# Reading a minibinder's interface with Transmembrane protein 254

The surface this binder covers on Transmembrane protein 254, from Panpulmonata, is largely helical and hydrophobic, with scattered polar side chains and flanking loops.

Target sequence: MAVEKRSKDGPKKKISPPQQRQIYDPRYFAWPSRFWMLFNVFGIGLLIASTLSPARIPTFLGPIATYGRFMGTTYPNACVYLCAFTLIAHITQAAFAGKVCHDRGMATSTTVKWVFSTLLFGFSSLVLRLLPHKPVLKTA

Starting binder, 65 residues: DELSDEEYEEYLRESEAELNAVLADPDNPEALFDAMFTNPVALRRMGKFFFLLDFFYHYHFFFLL

Structure prediction before any mutation:
């Protein structure tokens, strides 16, 4: 009779894959480029103005102001949905940024900077600055 | 010394193979969840998704309106 008993085979401790040998700089933080910061401030500001007070959009913005007023007066529900979706998207991306920073072992103060920047600037902070940052090899 | 481009590309190839193995295992969703935040190939795919969603969404507002 072949006794096939591996009585202790189940020692499984779940050791994470060596995928985590890479180490990240725990204090790395970078703001988005000036272009993306201005683009987000202007775009989100215009969306909010179109949603809440389209008549108060400054006329010196020309066709952009005309369009913002038109959208806010003609399609107010669409503007509300876009505003809510943008807020939800930025909150989701900021939460993702916080989890990534935690998993990379970044300092708490650095993590707060990334979450704040992502709340304000969305993908331009998360996708263009945080996610492409390369690790530094742990050792030799 | 930081990772060379060749070392980083090899790291990405190994990471892709690991991600594919995780995706092929339906019995371990926890491993997939962890990979979404730590695997560099998964992170790159998530970054493309966020970029396209946000960019297309704001672009749609600007043009369609």
């Amino acid at each position: 009779m072949a006794v096939e008993k591996r009585s202790k085979d189940g020692p499984k401790k779940k050791i994470s894959p060596p995928q985590q040998r890479q180490i990240y700089d725990p204090r790395y933080f970078a703001w988005p480029s000036r272009f993306w910061m201005l683009f987000n401030v202007f775009g989100i500001g215009l969306l909010i103005a179109s949603t809440l007070s389209p008549a108060r959009i400054p006329t010196f913005l020309g066709p952009i102001a005309t369009y913002g007023r038109f959208m806010g007066t003609t399609y107010p529900n669409a503007c509300v949905y876009l505003c809510a979706f943008t807020l939800i998207a930025h909150i989701t991306q900021a939460a993702f940024a916080g989890k990534v920073c935690h998993d990379r072992g970044m300092a708490t103060s650095t993590t707060v900077k990334w979450v704040f920047s992502t709340l304000l600037f969305g993908f331009s902070s998360l996708v263009l600055r945080l996610l492409p940052h390369k690790p530094v090899l742990k050792t030799a | 010394d930081e990772l060379s481009d060749e070392e980083y590309e090899e790291y990405l190839r190994e990471s892709e193979a690991e991600l594919n193995a995780v995706l092929a295992d339906p019995d371990n969703p926890e491993a997939l969840f962890d990979a979404m935040f730590t695997n560099p190939v998964a992170l790159r795919r998530m970054g493309k998704f966020f970029f396209l969603l946000d960019f297309f969404y704001h672009y749609h507002f600007f043009f369609l309106l």

The binder's N-terminus and first helix lie against these loops, its second helix meets target F96, K99 and D103, and its third runs across target F96, Q93, F123 and L82. All structures are computed, and each mutation's effect is inferred from the predicted interface rather than measured. Each design is built on, and compared with, the best so far, called the working design.

## Design 1: L43M and D54V

Q: What do L43M and D54V do in the third helix?

A: Together they are expected to reduce affinity. Binder L43 rests on target F96 and L131, while D54 hydrogen-bonds to target Q93 and touches F123. Valine cannot make that bond, but the variant has no reliable pose, and either mutation could be responsible.

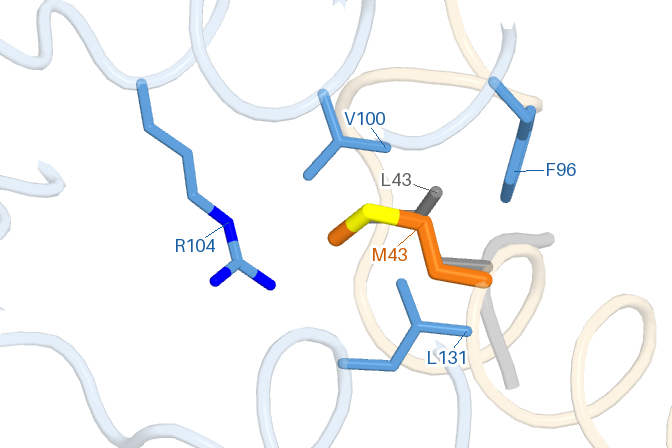
L43M beside target F96 and L131, with the old side chain gray, the new one orange and target residues blue. Dashes in these pictures mark polar contacts in a single prediction; the text goes by what most predictions agree on, which may be fewer bonds.

## Design 2: F51I and Y57G

Q: How does the third helix take two smaller residues, F51I and Y57G?

A: The pair is predicted to boost binding and enters the working design. I51 keeps the contact with target F123 and adds V127. G57 gives up tyrosine's packing on target L82 and F85 and its hydrogen bond to the L82 backbone, yet binder D54 gains a bond to the target F123 backbone. Less bulk may let the helix settle differently.

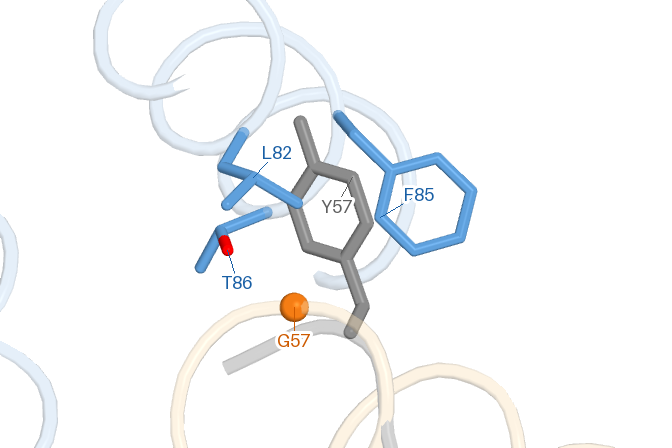
Y57G near target L82, F85 and T86, with the old binder laid onto the new pose.

## Design 3: F37L and F50I

Q: What if F37L and F50I make two aromatic residues aliphatic?

A: This is expected to be a far weaker binder. Both rings lie against target F96, with F37 also covering K99 and V100, and F50 covering Q93, L126 and V127. Smaller side chains may underfill this patch, though the new pose is too uncertain to tell.

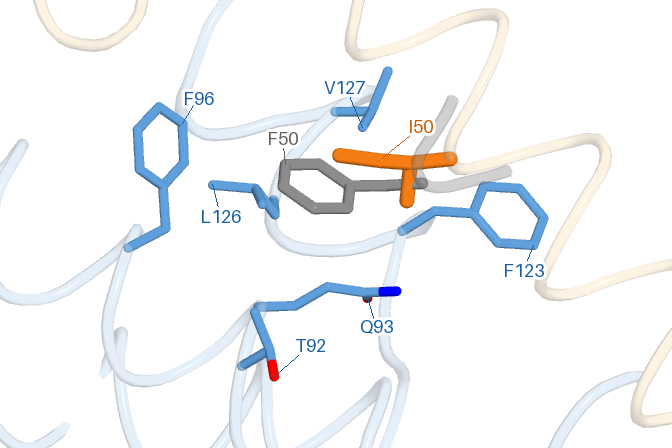
F50I among target Q93, F96, L126 and V127.

## Design 4: F61N and L65R

Q: How do the polar substitutions F61N and L65R fare at the C-terminus?

A: They are predicted to diminish binding. Binder F61 sits against target L46, L47 and Y67, and L65 against target I64. Polar groups plausibly suit these greasy neighbours poorly, but no dependable pose emerges.

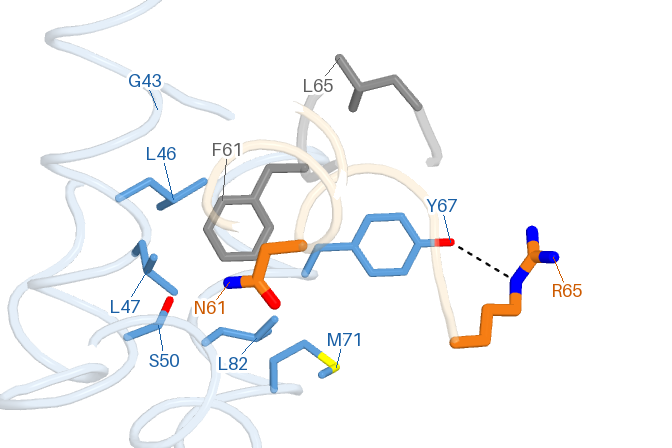
F61N and L65R near target L46, L47 and Y67.

## Design 5: D27G

Q: What follows from D27G in a binder loop?

A: Predicted affinity hardly moves, and the mutation is not kept. Neither residue touches the target consistently. Binder Y11 loses its hydrogen bond to target Q22 at no apparent cost.

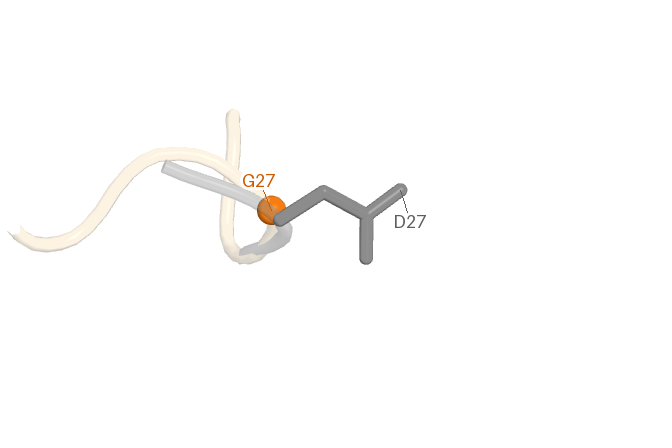
D27G, with no target residue close enough to draw.

## Design 6: F50Q

Q: What does F50Q do on its own in the third helix?

A: It makes a poorer predicted binder. Glutamine hydrogen-bonds to target Q93 and still reaches L126 and V127, but loses the contact with F96. The new bonds apparently do not repay the loss of ring-against-ring packing.

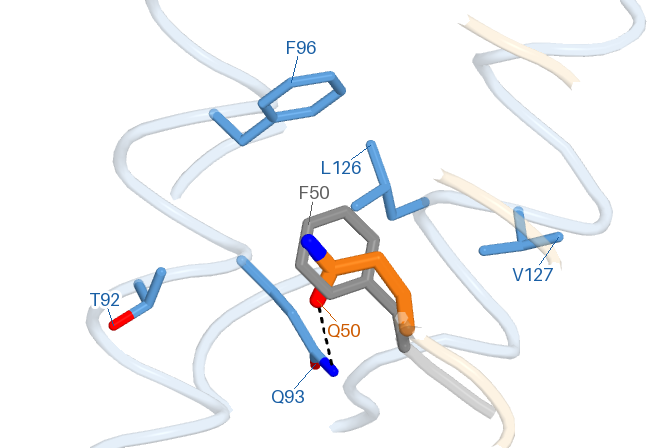
F50Q beside target Q93, F96, L126 and V127.

## Design 7: F37V and F50Y

Q: What happens when F37V accompanies F50Y?

A: Affinity is expected to fall. Valine offers less surface to target F96, K99 and V100, while tyrosine keeps the ring at binder position 50 but brings a hydroxyl to a mostly nonpolar site. With no trustworthy pose, either could be the cause.

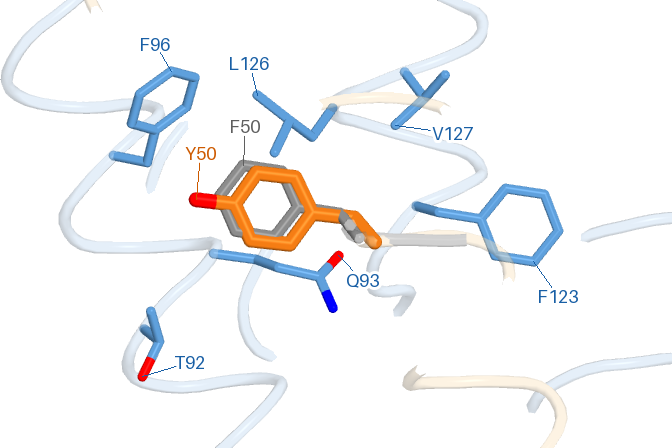
F50Y among target Q93, F96, L126 and V127.

## Design 8: G57Y

Q: What does G57Y, restoring the starting tyrosine, do?

A: It is predicted to diminish binding, so glycine stays. Y57 again packs against target L82 and F85, while neighbouring binder F56 loses both contacts. This isolates position 57 and suggests that a large side chain here displaces a neighbour's packing.

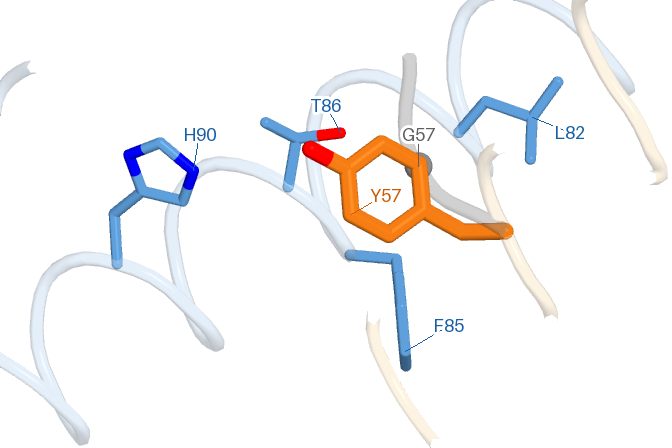
G57Y beside target L82, F85 and T86.

## Design 9: F37Q and F61L

Q: How do F37Q and F61L fare, in the second and third helices?

A: The result is a much poorer predicted binder, without a credible pose. One ring leaves the patch around target F96, and the other leaves target L46, L47 and Y67. Leucine preserves hydrophobicity and glutamine does not, but their effects cannot be separated.

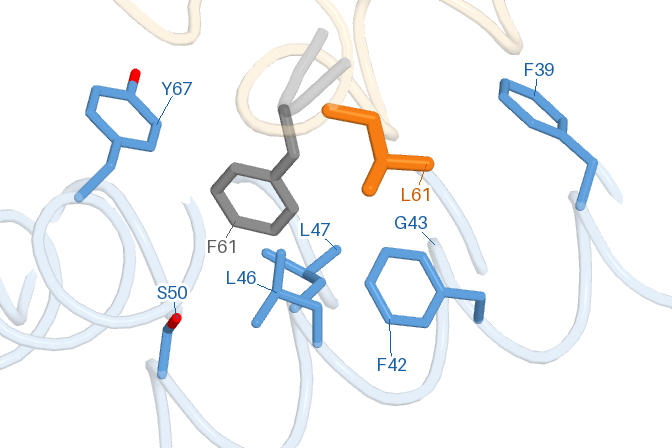
F61L near target L46, L47 and Y67.

## Design 10: L43I

Q: What comes of L43I, which swaps leucine for its isomer?

A: It is expected to reduce affinity. Binder L43 touches both target F96 and L131, whereas isoleucine holds only L131. Branching closer to the backbone probably gives it the less suitable shape for reaching F96.

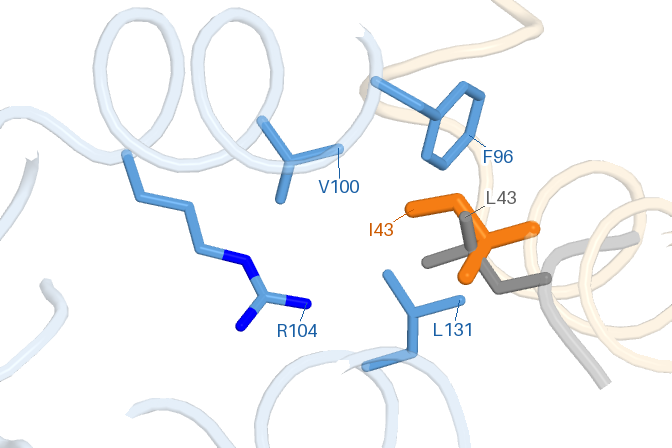
L43I beside target F96 and L131.

## Design 11: Y11F and L65M

Q: What do Y11F in the first helix and L65M at the C-terminus do?

A: Predicted binding is about unchanged, and neither is kept. F11 loses the hydrogen bond to target Q22 but still leans on it and adds P135. M65 lets go of target I64. Both lost contacts look dispensable, unless gains offset them.

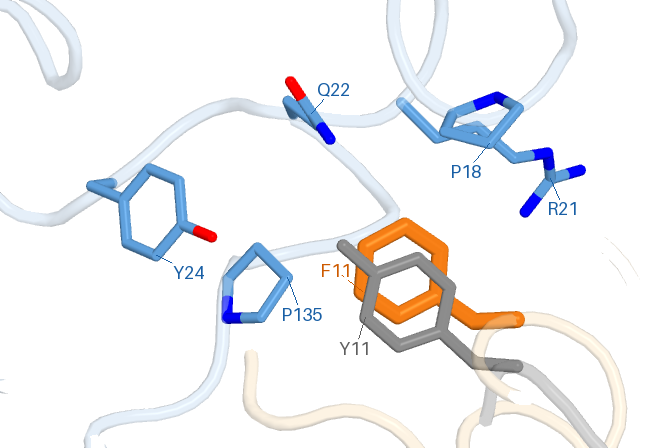
Y11F near target Q22 and P135.

## Design 12: H60F

Q: How does H60F play out late in the third helix?

A: It is expected to enhance affinity and joins the working design. Histidine touches and hydrogen-bonds to target Y67, whereas phenylalanine lies against L82. Meanwhile, the backbones of binder H58 and F61 gain bonds to target T86 and Y67, respectively. A nonpolar ring may seat this end of the helix better.

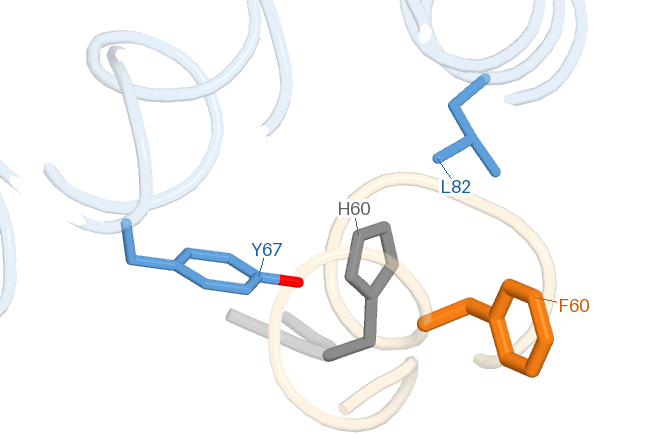
H60F near target Y67 and L82.

## Design 13: M36I

Q: What does M36I do in the second helix?

A: Expected affinity stays level, so methionine remains. M36 only grazes target F96, while isoleucine packs against it. The contacts do not explain why this brings no gain.

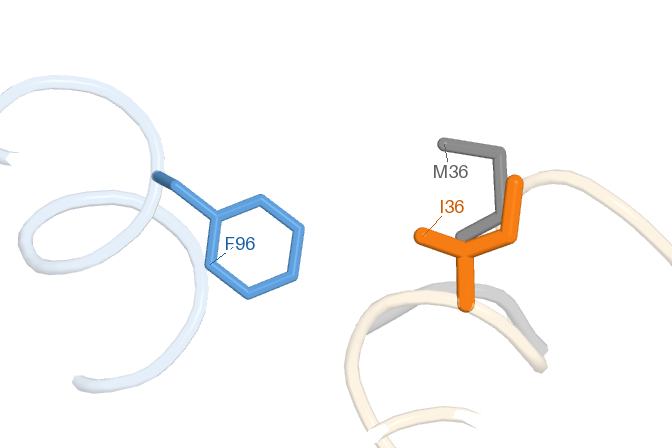
M36I beside target F96.

## Design 14: L3M and Y11L

Q: How do L3M and Y11L fare toward the N-terminus?

A: The design is expected to be a stronger binder, and both carry forward. Binder residue 3 moves from target L137 to P135, adding a backbone-to-backbone hydrogen bond. L11 keeps target Q22 and trades I15 for P135, which binder Y8 now touches too. Nonpolar packing around this proline may help, though neither mutation can take the credit alone.

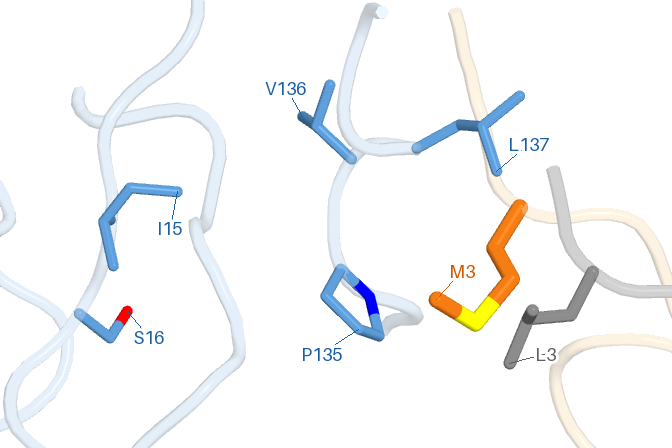
L3M near target P135, V136 and L137.

## Design 15: Y8H and G47L

Q: What results from Y8H in the first helix with G47L in the third?

A: The pair is predicted to diminish binding sharply. Binder Y8 lies on target K134 and P135, while G47 just brushes V127 and L131. Histidine may cover the loop less well, or leucine may crowd a tight gap; the pose is too uncertain to decide.

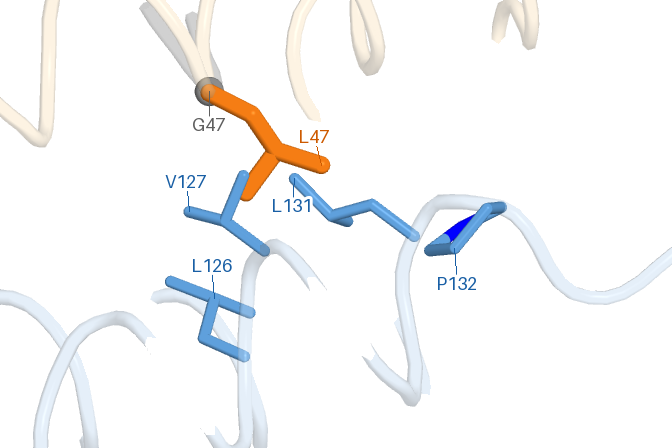
G47L near target V127 and L131, with the variant laid onto the earlier design's pose.

## Design 16: D1G

Q: What does D1G do at the binder's first residue?

A: It gives a better predicted binder and is adopted. The backbone hydrogen bond to target L137 persists. Elsewhere, binder D54 gains a bond to target H90 and F60 regains contact with L82, lost in design 14, while M3 loses its bond to P135. The local contacts do not explain the improvement.

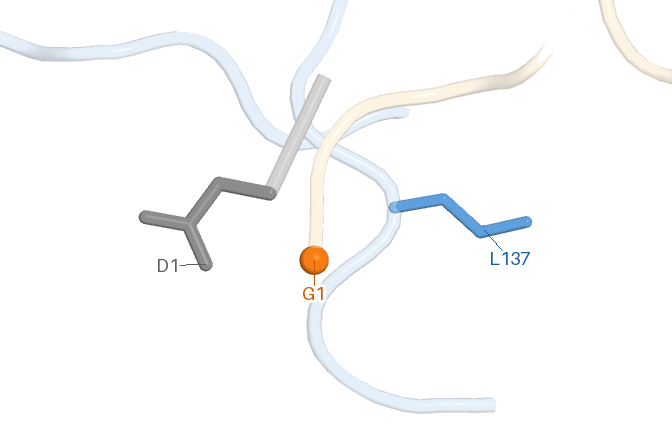
D1G beside target L137.

## Design 17: M36I

Q: What does M36I do in this updated background?

A: Again, predicted binding is essentially the same, and it is not kept. Isoleucine makes firmer contact with target F96 than methionine, and binder H58 picks up target L47, but added contacts need not mean a better design.

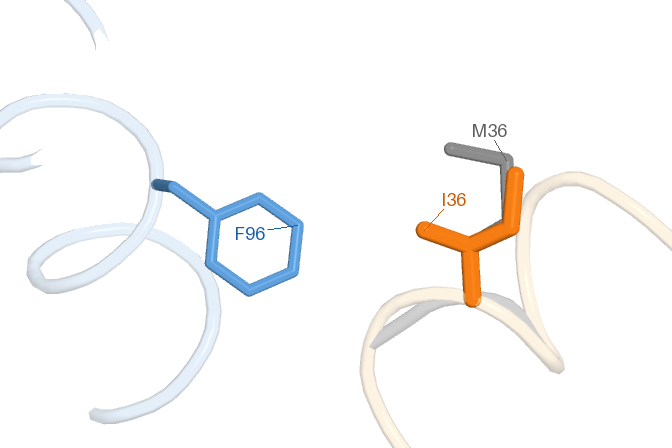
M36I next to target F96.

## Design 18: M46N

Q: How does M46N fare in the third helix?

A: It is expected to be a weaker binder. Asparagine still touches target F96, but its short, polar side chain probably suits the ring less than methionine does. The bond from binder D54 to target H90 and the packing of F60 on target L82 also disappear.

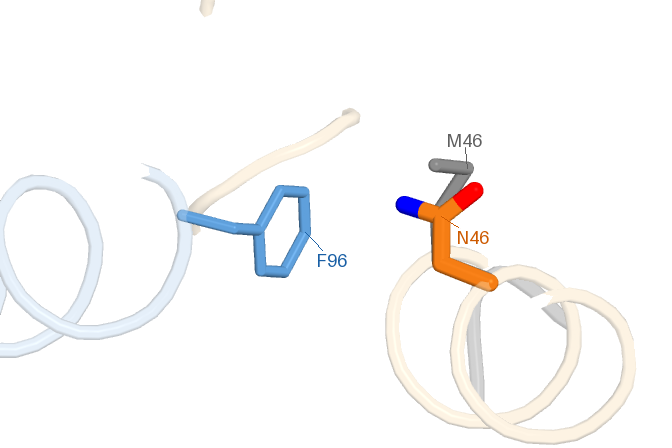
M46N beside target F96.

## Design 19: F37M and L65V

Q: What do F37M and L65V do, both keeping hydrophobic side chains?

A: They are expected to reduce affinity greatly. M37 retains target F96 and K99 but loses V100, while V65 touches target Y67 as leucine does. Losing the ring is a plausible cause, though position 37 is never changed alone.

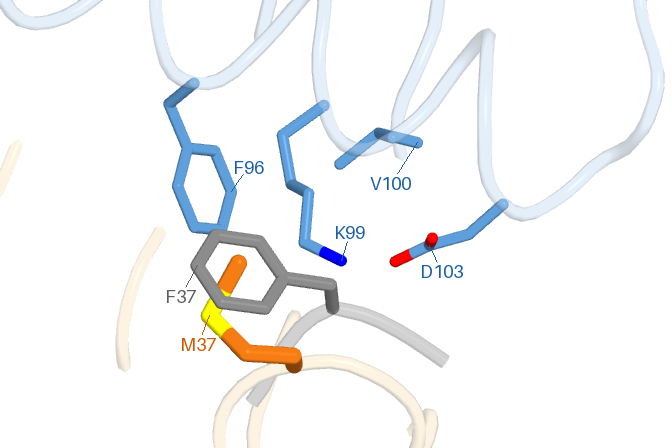
F37M near target F96, K99 and V100.

## The final design

Design 16 is the best overall, carrying D1G, L3M, Y11L, F51I, Y57G and H60F. It is a far better predicted binder than the start, with a confidently modelled interface.

Final sequence: GEMSDEEYEELLRESEAELNAVLADPDNPEALFDAMFTNPVALRRMGKFFILLDFFGHYFFFFLL

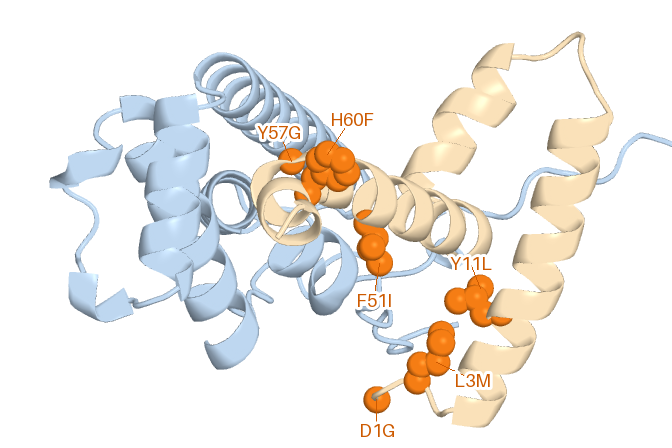
The final complex, with the target pale blue, the binder pale orange and side chains that differ from the start as orange spheres.

## What this target wants

The predictions favor hydrophobic cover around target F96: phenylalanine at binder position 50, leucine at 43 and methionine at 46. They also favor keeping F37 there and F61 against target L46, L47 and Y67, although those two are tested only in paired mutations.

Along the third helix, they favor glycine at 57 and phenylalanine at 60, near target L82. In the final model, binder I51 meets target F123 and V127, and D54 supplies hydrogen bonds to target H90, Q93 and the F123 backbone. At the other end, the favored arrangement is glycine at position 1, with M3, Y8 and L11 gathered around target P135.

The predictions argue against polar amides at binder positions 46 and 50, isoleucine at 43, tyrosine at 57 and, less certainly, bulk at 47.